# Reading the interface of a MoaD minibinder

The target is a MoaD family protein, or possibly one domain of it, from a Candidatus Bathyarchaeota archaeon. The site spans several strands and their neighboring loops, with exposed hydrophobic side chains and a few arginines.

Target sequence: MIRIDVNYFSNVRALTGESGSTLELPERSSVRDLLIIVAARYGDELREYLFTDEGGLHSHVVVILNGRGVGVLEGLDTALDDGDRVAILPSIGGG

Starting binder, a helical minibinder of 65 residues: QSRREEKIIEYLMALIFEMYQGRGELSAEELRSFIDLLSEYNDKYGSEEAKEMIKFFKDQLEALQ

Predicted starting complex, target first:
């Protein structure tokens, strides 16, 4: 098992009701696996906020892994390691 | 009410979102500047979200040094 610290900001924080959580995942888990677990933990509204109907990440969401946006890595296929820190940042929705 | 706080934090989140989306990472100087802005905001308004953002980005800055 690997341990991942996740922080939730802005609209993501509002949808989870939490500032962050620590999750345990199998070794060789990906960012996609992490986001699926987060969505399952907090419900369908968050799932629909994060994922397109096609199963990809919405363009209004940025995932930061250890200070780097996963878009410059392997995207959702980026591998996670024990002790990794993840932040989920959304574009600010309308008001 | 926290309407002014909501507008300021929304602006800061939009700024950092665009930086990460466009460039994928921030330099130490950019992280320092963003942390300073958050700290000034938090000193004025006492935002728990700003405190958590400050901690998160301070940890990233320390990892670069």
């Amino acid at each position: 098992m690997i341990r991942i610290d996740v922080n939730y900001f802005s609209n993501v924080r509002a949808l989870t009701g939490e500032s962050g959580s620590t999750l345990e995942l199998p070794e060789r888990s990906s960012v996609r696996d992490l986001l699926i677990i987060v969505a399952a933990r907090y419900g369908d509204e968050l799932r629909e906020y994060l994922f397109t109907d096609e199963g990809g990440l919405h363009s209004h969401v940025v995932v930061i892994l250890n200070g780097r946006g996963v878009g410059v890595l392997e995207g959702l296929d980026t591998a996670l390691d024990d002790g990794d820190r993840v932040a989920i940042l959304p574009s600010i929705g309308g008001g | 009410q926290s309407r002014r706080e909501e507008k300021i934090i929304e602006y800061l989140m939009a700024l950092i979102f665009e930086m990460y989306q466009g460039r994928g990472e921030l330099s130490a100087e950019e992280l320092r500047s963003f942390i300073d802005l958050l700290s000034e905001y938090n000193d004025k308004y006492g935002s728990e979200e700003a405190k958590e953002m400050i901690k998160f980005f301070k940890d990233q800055l320390e990892a670069l040094q």

All structures and binding outcomes here are computed, not measured. Each mutant is compared with the parent sequence, meaning the best design so far, and every swap is in the binder.

## E10I and E49S

E10, in the binder's first helix, rests against target I92. E49, in its third, hydrogen-bonds to the backbone of target S10 and touches R13. What happens when both acids go?

The mutant scores far below the parent sequence, and the model cannot place it reliably. Serine may be too short to replace E49, though either swap could be responsible.

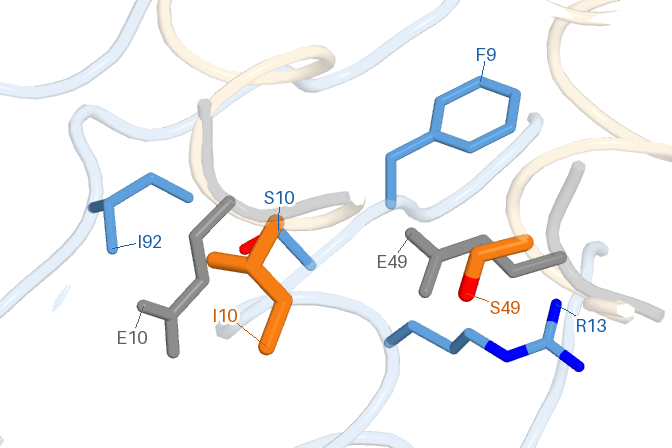
E49S and E10I overlaid on the parent pose near target S10, R13 and I92, with old side chains gray, new ones orange and target residues blue. The close-ups each come from a single predicted structure, whose polar contacts are dashed; only those that persist from model to model count as bonds in the text.

## E48D and M53E

In the third helix, E48 grazes target R13 and M53 lies against target F9. How does an acidic pair fare?

It is predicted to be severely damaging, leaving no dependable pose. Burying a charge against the F9 ring is the likelier cost.

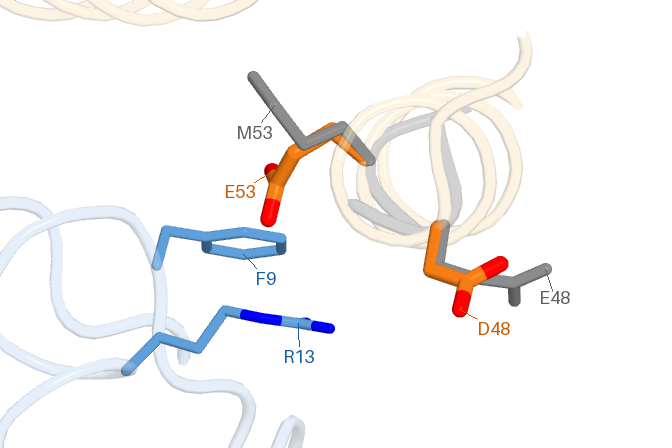
M53E and E48D overlaid on the parent pose near target F9 and R13.

## Q21I and E49D

Q21, in the first helix, hydrogen-bonds to the backbone of target S59, as E49 does to target S10. Can isoleucine and aspartate stand in?

This mutant is expected to be a much weaker binder, its placement uncertain. Aspartate can still accept a hydrogen bond but isoleucine's side chain cannot form one, which casts suspicion on Q21I.

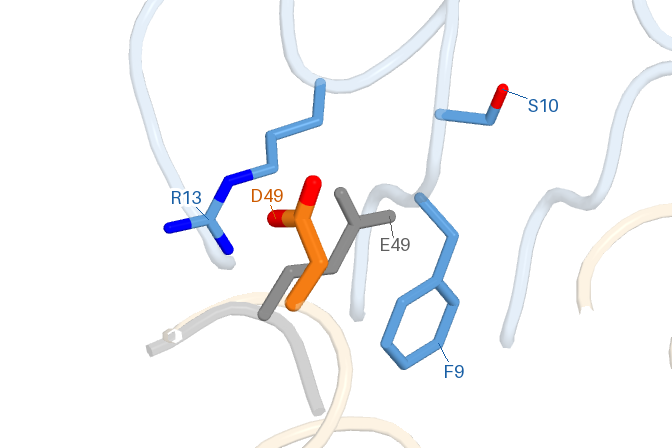
E49D overlaid on the parent pose near target F9, S10 and R13.

## E49Y and F56Y

E49 meets target S10 and R13, while F56, further along the third helix, covers target N7, F9 and A87. Do tyrosines suit these spots?

The pair scores far lower, without a trustworthy pose. Losing the acid beside target R13 may matter, as may burying a hydroxyl at 56.

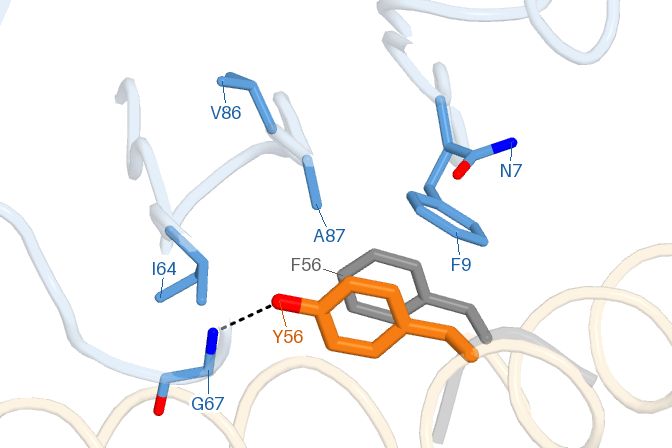
F56Y near target N7, F9, I64 and A87.

## F17Y, M53I and F56S

F17, in the first helix, contacts target H60, V61, V62 and L89 through S91. M53 and F56 share target F9. What if all three change?

The combination is predicted to be very damaging, and no clear complex emerges. Serine probably leaves the F9 patch uncovered, but the swaps cannot be separated.

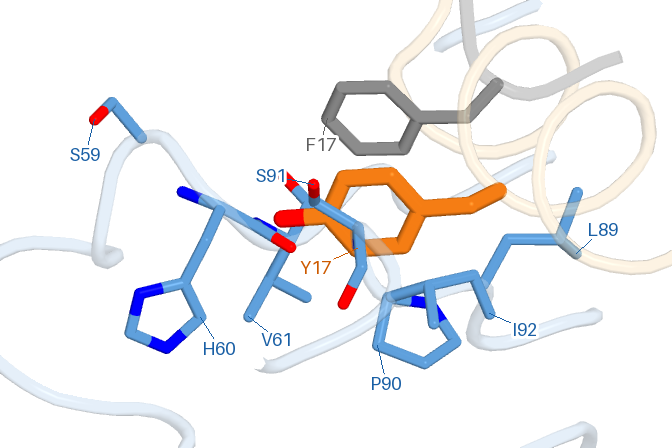
F17Y overlaid on the parent pose near target H60, V61, L89 and P90.

## E49S and Q60L

Q60, in the third helix, touches target N66 and hydrogen-bonds to the G67 backbone. How does leucine do there, with serine replacing E49 beside target S10?

A much weaker binder is expected, with no settled pose. Both swaps threaten backbone hydrogen bonds, though E49S has now featured in two large losses.

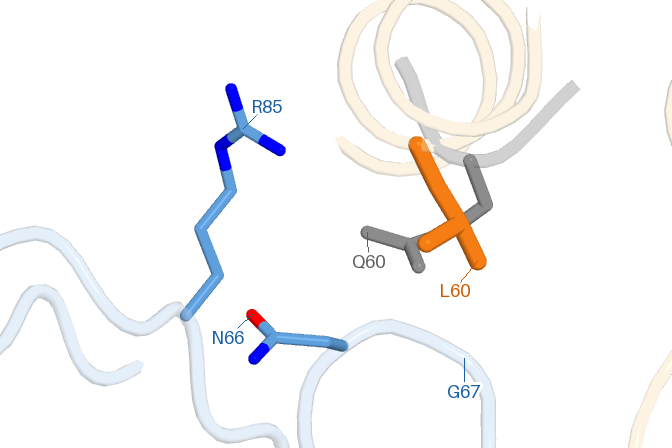
Q60L near target N66, G67 and R85.

## G24S and E49K

G24, in a binder loop, makes a backbone-to-backbone hydrogen bond with target G69, and E49 touches target R13. What do a small side chain and a reversed charge bring?

The mutant scores far below its parent and docks unreliably. Target R13 may repel the lysine, and serine may distort the loop.

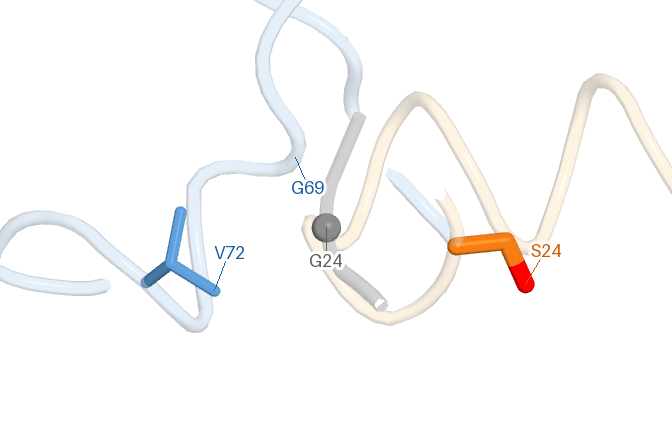
G24S overlaid on the parent pose near target G69 and V72.

## E52G and F56I

E52, in the third helix, forms a salt bridge with target R13 and a hydrogen bond with S19. F56 covers target F9. Will smaller residues do?

They are predicted to be highly damaging, and the pose is indeterminate. Glycine removes the charge and tends to loosen helices, while isoleucine offers less surface than a ring.

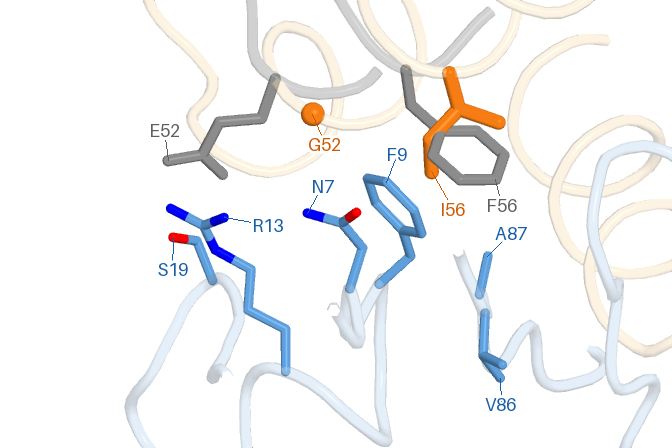
F56I and E52G overlaid on the parent pose near target F9, R13, S19 and A87.

## Y20V and G24V

Y20, in the first helix, leans on target I64, and G24 pairs with target G69. Is valine a match for either?

This mutant scores below the parent, again without a credible pose. Valine may fall short of target I64, or resist a backbone shape that glycine allows.

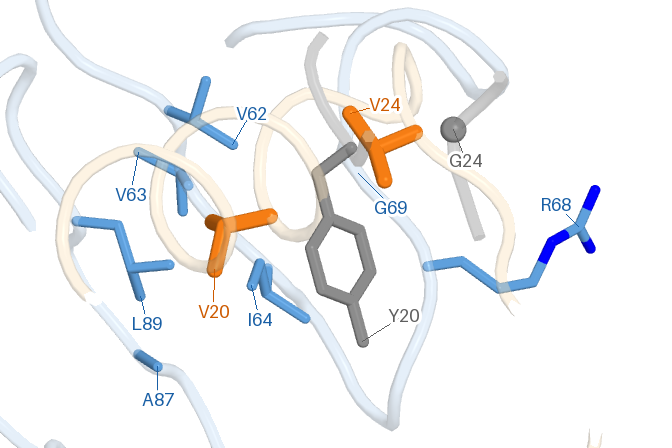
G24V and Y20V overlaid on the parent pose near target I64, R68 and G69.

## Y20F and F56W

Y20 touches target I64, and F56 touches target N7, F9 and A87. What if both stay aromatic, one losing its hydroxyl and the other growing?

The expectation is a weaker binder, with uncertain placement. The contacts do not explain why.

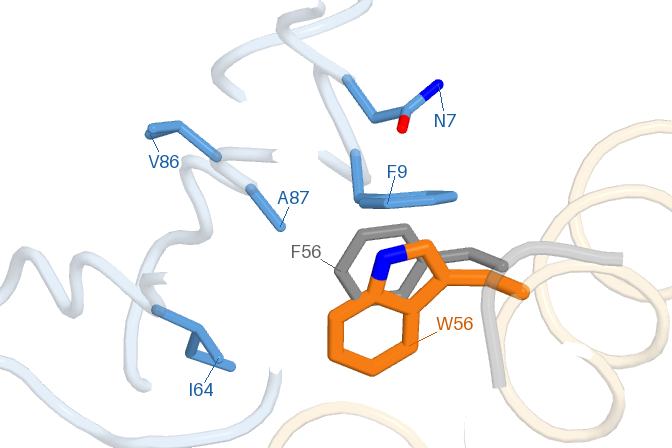
F56W near target N7, F9, I64 and A87.

## G24K and M53Q

G24 bonds to target G69, and M53 sits against target F9. How are long polar side chains received?

The mutant scores far lower and has no convincing pose. Glutamine likely suits the ring less well than methionine, and lysine may crowd the loop. The starting design remains the parent sequence.

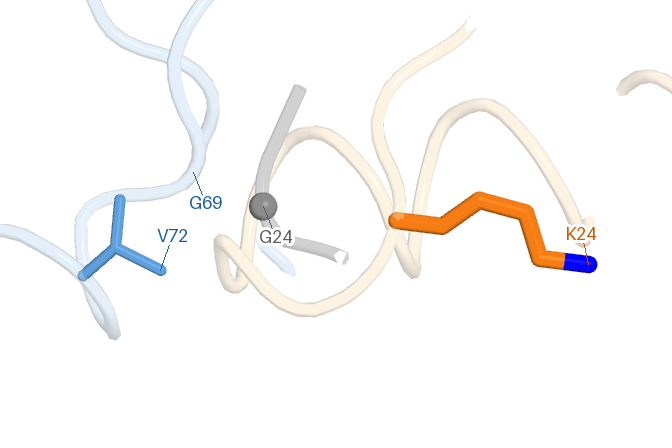
G24K overlaid on the parent pose near target G69 and V72.

## F17A and G22K

F17 spreads across target H60 to V62 and L89 to S91, while G22, in the same helix, has no lasting target contact. What follows from removing the ring and adding a lysine?

The pair is predicted to be advantageous and becomes the parent sequence. A17 touches target V62, L89 and S91, while K22 stays free. Binder Y20 gains target G67, and binder E52 gains target F9. Binder M13 loses target I92, and the salt bridges from binder E25 and E52 disappear. Alanine may let the helix settle differently, or lysine may stabilize it better than glycine.

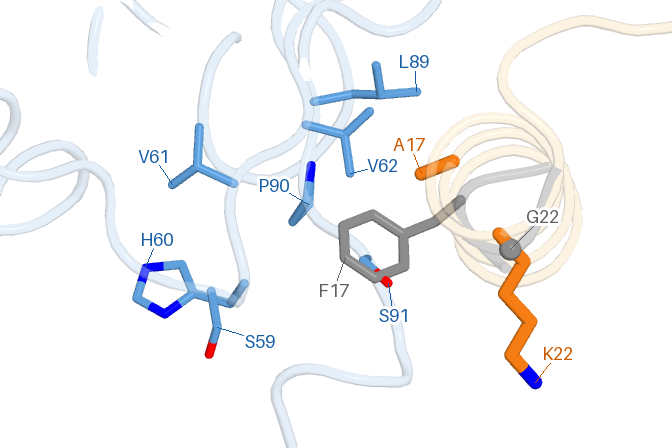
F17A and G22K with target H60, V62, L89 and S91.

## M13Y and E52D

M13, in the first helix, and E52 both touch target F9 in this parent. What comes of a bulkier residue and a shorter acid?

The mutant is expected to be a weaker binder and is dropped. D52 keeps target F9 and forms a salt bridge with R13, but Y13 touches target S10 instead of F9. That lost hydrophobic contact plausibly outweighs the bridge.

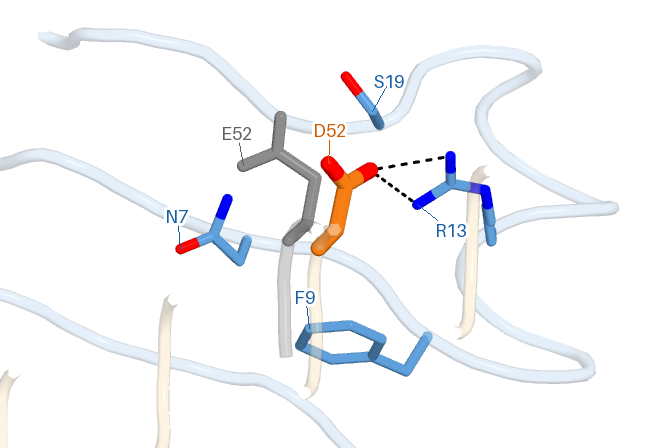
E52D near target N7, F9, R13 and S19.

## E48L and M53R

E48 only brushes target R13, and M53 meets target F9. Can leucine and arginine take over?

They score far below the parent, with no reliable pose. Every mutant replacing M53 has lost heavily, suggesting that a flexible, nonpolar chain fits here, although none changed it alone.

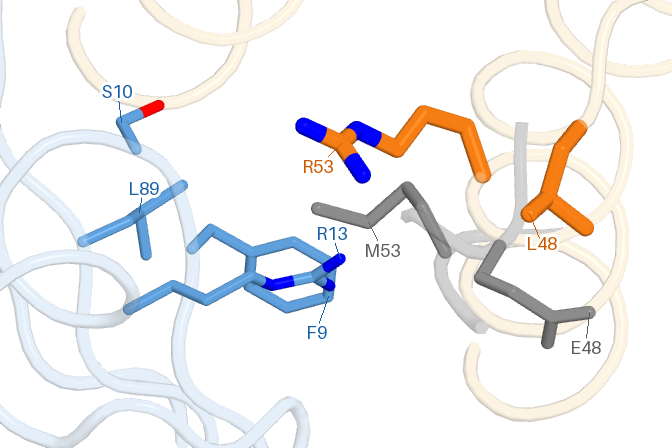
M53R and E48L near target F9, S10, R13 and L89.

## E18K and E49D

E18, in the first helix, touches target I92. E49 contacts target F9 and R13 and bonds to the S10 backbone. What happens when one charge flips and the other acid shortens?

A stronger binder is expected, and both swaps carry forward. K18 touches target S91 and I92 and hydrogen-bonds to the I92 backbone, as binder A14 now does too. D49 gives up target F9 but keeps the S10 bond and forms a salt bridge with R13. Either site could supply the gain, and the earlier loss with E49D may reflect Q21I or the different parent.

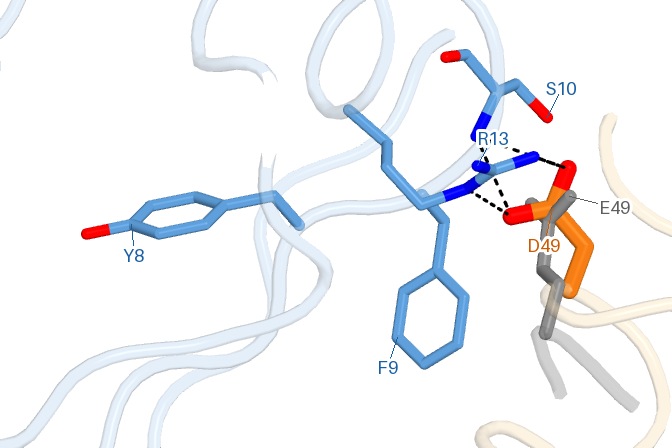
E49D near target F9, S10 and R13.

## E52D, F56W and Q60L

E52 now touches target F9 and S19, F56 touches target I64 and A87, and Q60 touches target G67. Each swap has appeared before, so how do they behave together?

The mutant scores above the parent sequence and replaces it. D52 trades the old contacts for a salt bridge with target R13. W56 extends to target N7, F9 and R85, and L60 stays against target G67. Broader coverage and charge pairing may both help. Since each swap previously featured in a loss, their value probably depends on the surrounding sequence.

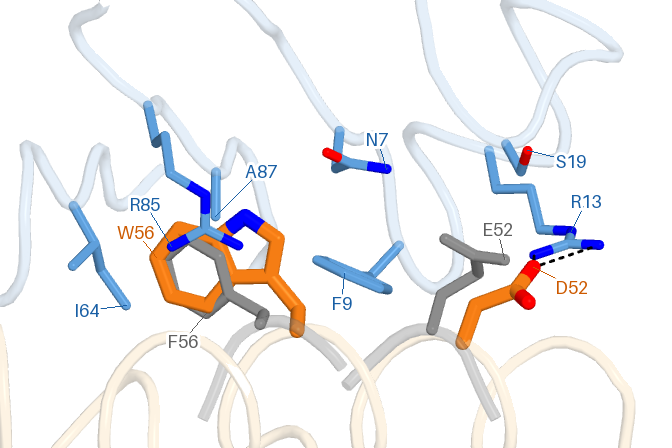
F56W and E52D near target F9, R13, I64 and A87.

## R23L and F57L

R23, in the first helix, skims target V72, and F57, in the third, skims target I64. Do leucines make a difference here?

They are predicted to be advantageous and are kept. Neither holds a steady target contact, and binder W56 loses target N7. The contacts leave the gain unexplained, though better packing within the binder is possible.

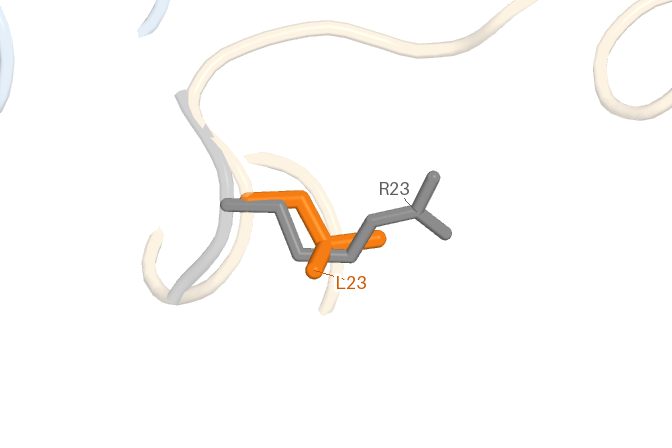
R23L, with no target residue close enough to draw.

## What the target wants

That last mutant is the best overall, with a confidently modelled interface, and it scores far above the start. It carries F17A, E18K, G22K, R23L, E49D, E52D, F56W, F57L and Q60L.

Final sequence: QSRREEKIIEYLMALIAKMYQKLGELSAEELRSFIDLLSEYNDKYGSEDAKDMIKWLKDLLEALQ

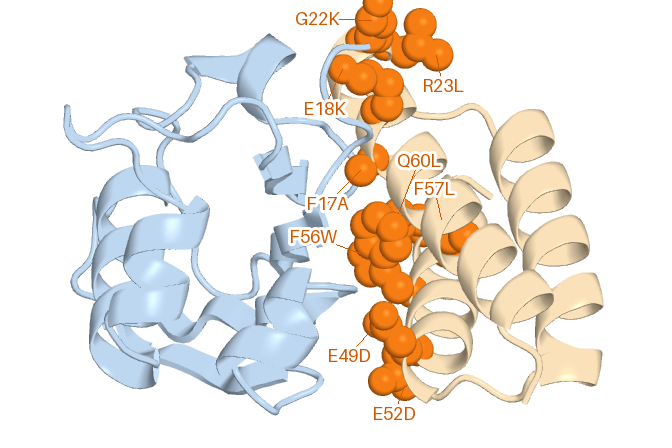
The final complex, with the target pale blue, the binder pale orange and changed side chains as orange spheres.

The predictions favor hydrophobic cover for target F9 from binder M13, M53 and W56, with the tryptophan also reaching target I64 and A87. Alongside, binder Y20 meets target I64 and G67, and binder L60 meets G67. A small residue at binder 17 suits target V62 and L89, while binder Y11, A14, L15 and K18 line the target's S91–I92 loop.

Around this core, the predictions favor acids facing arginines: binder D52 and D49 at target R13, binder E25 at target R68, and binder D59 at target R85. Binder Q21, G24 and D49 hydrogen-bond to the backbone of target S59, G69 and S10, respectively.

They disfavor non-acidic residues at binder 49, any tested side chain at 24, polar or branched replacements at 53, and small residues at 56. Because swaps always came in groups, these preferences are inferences, and a swap that loses in one sequence may deserve another try in the next.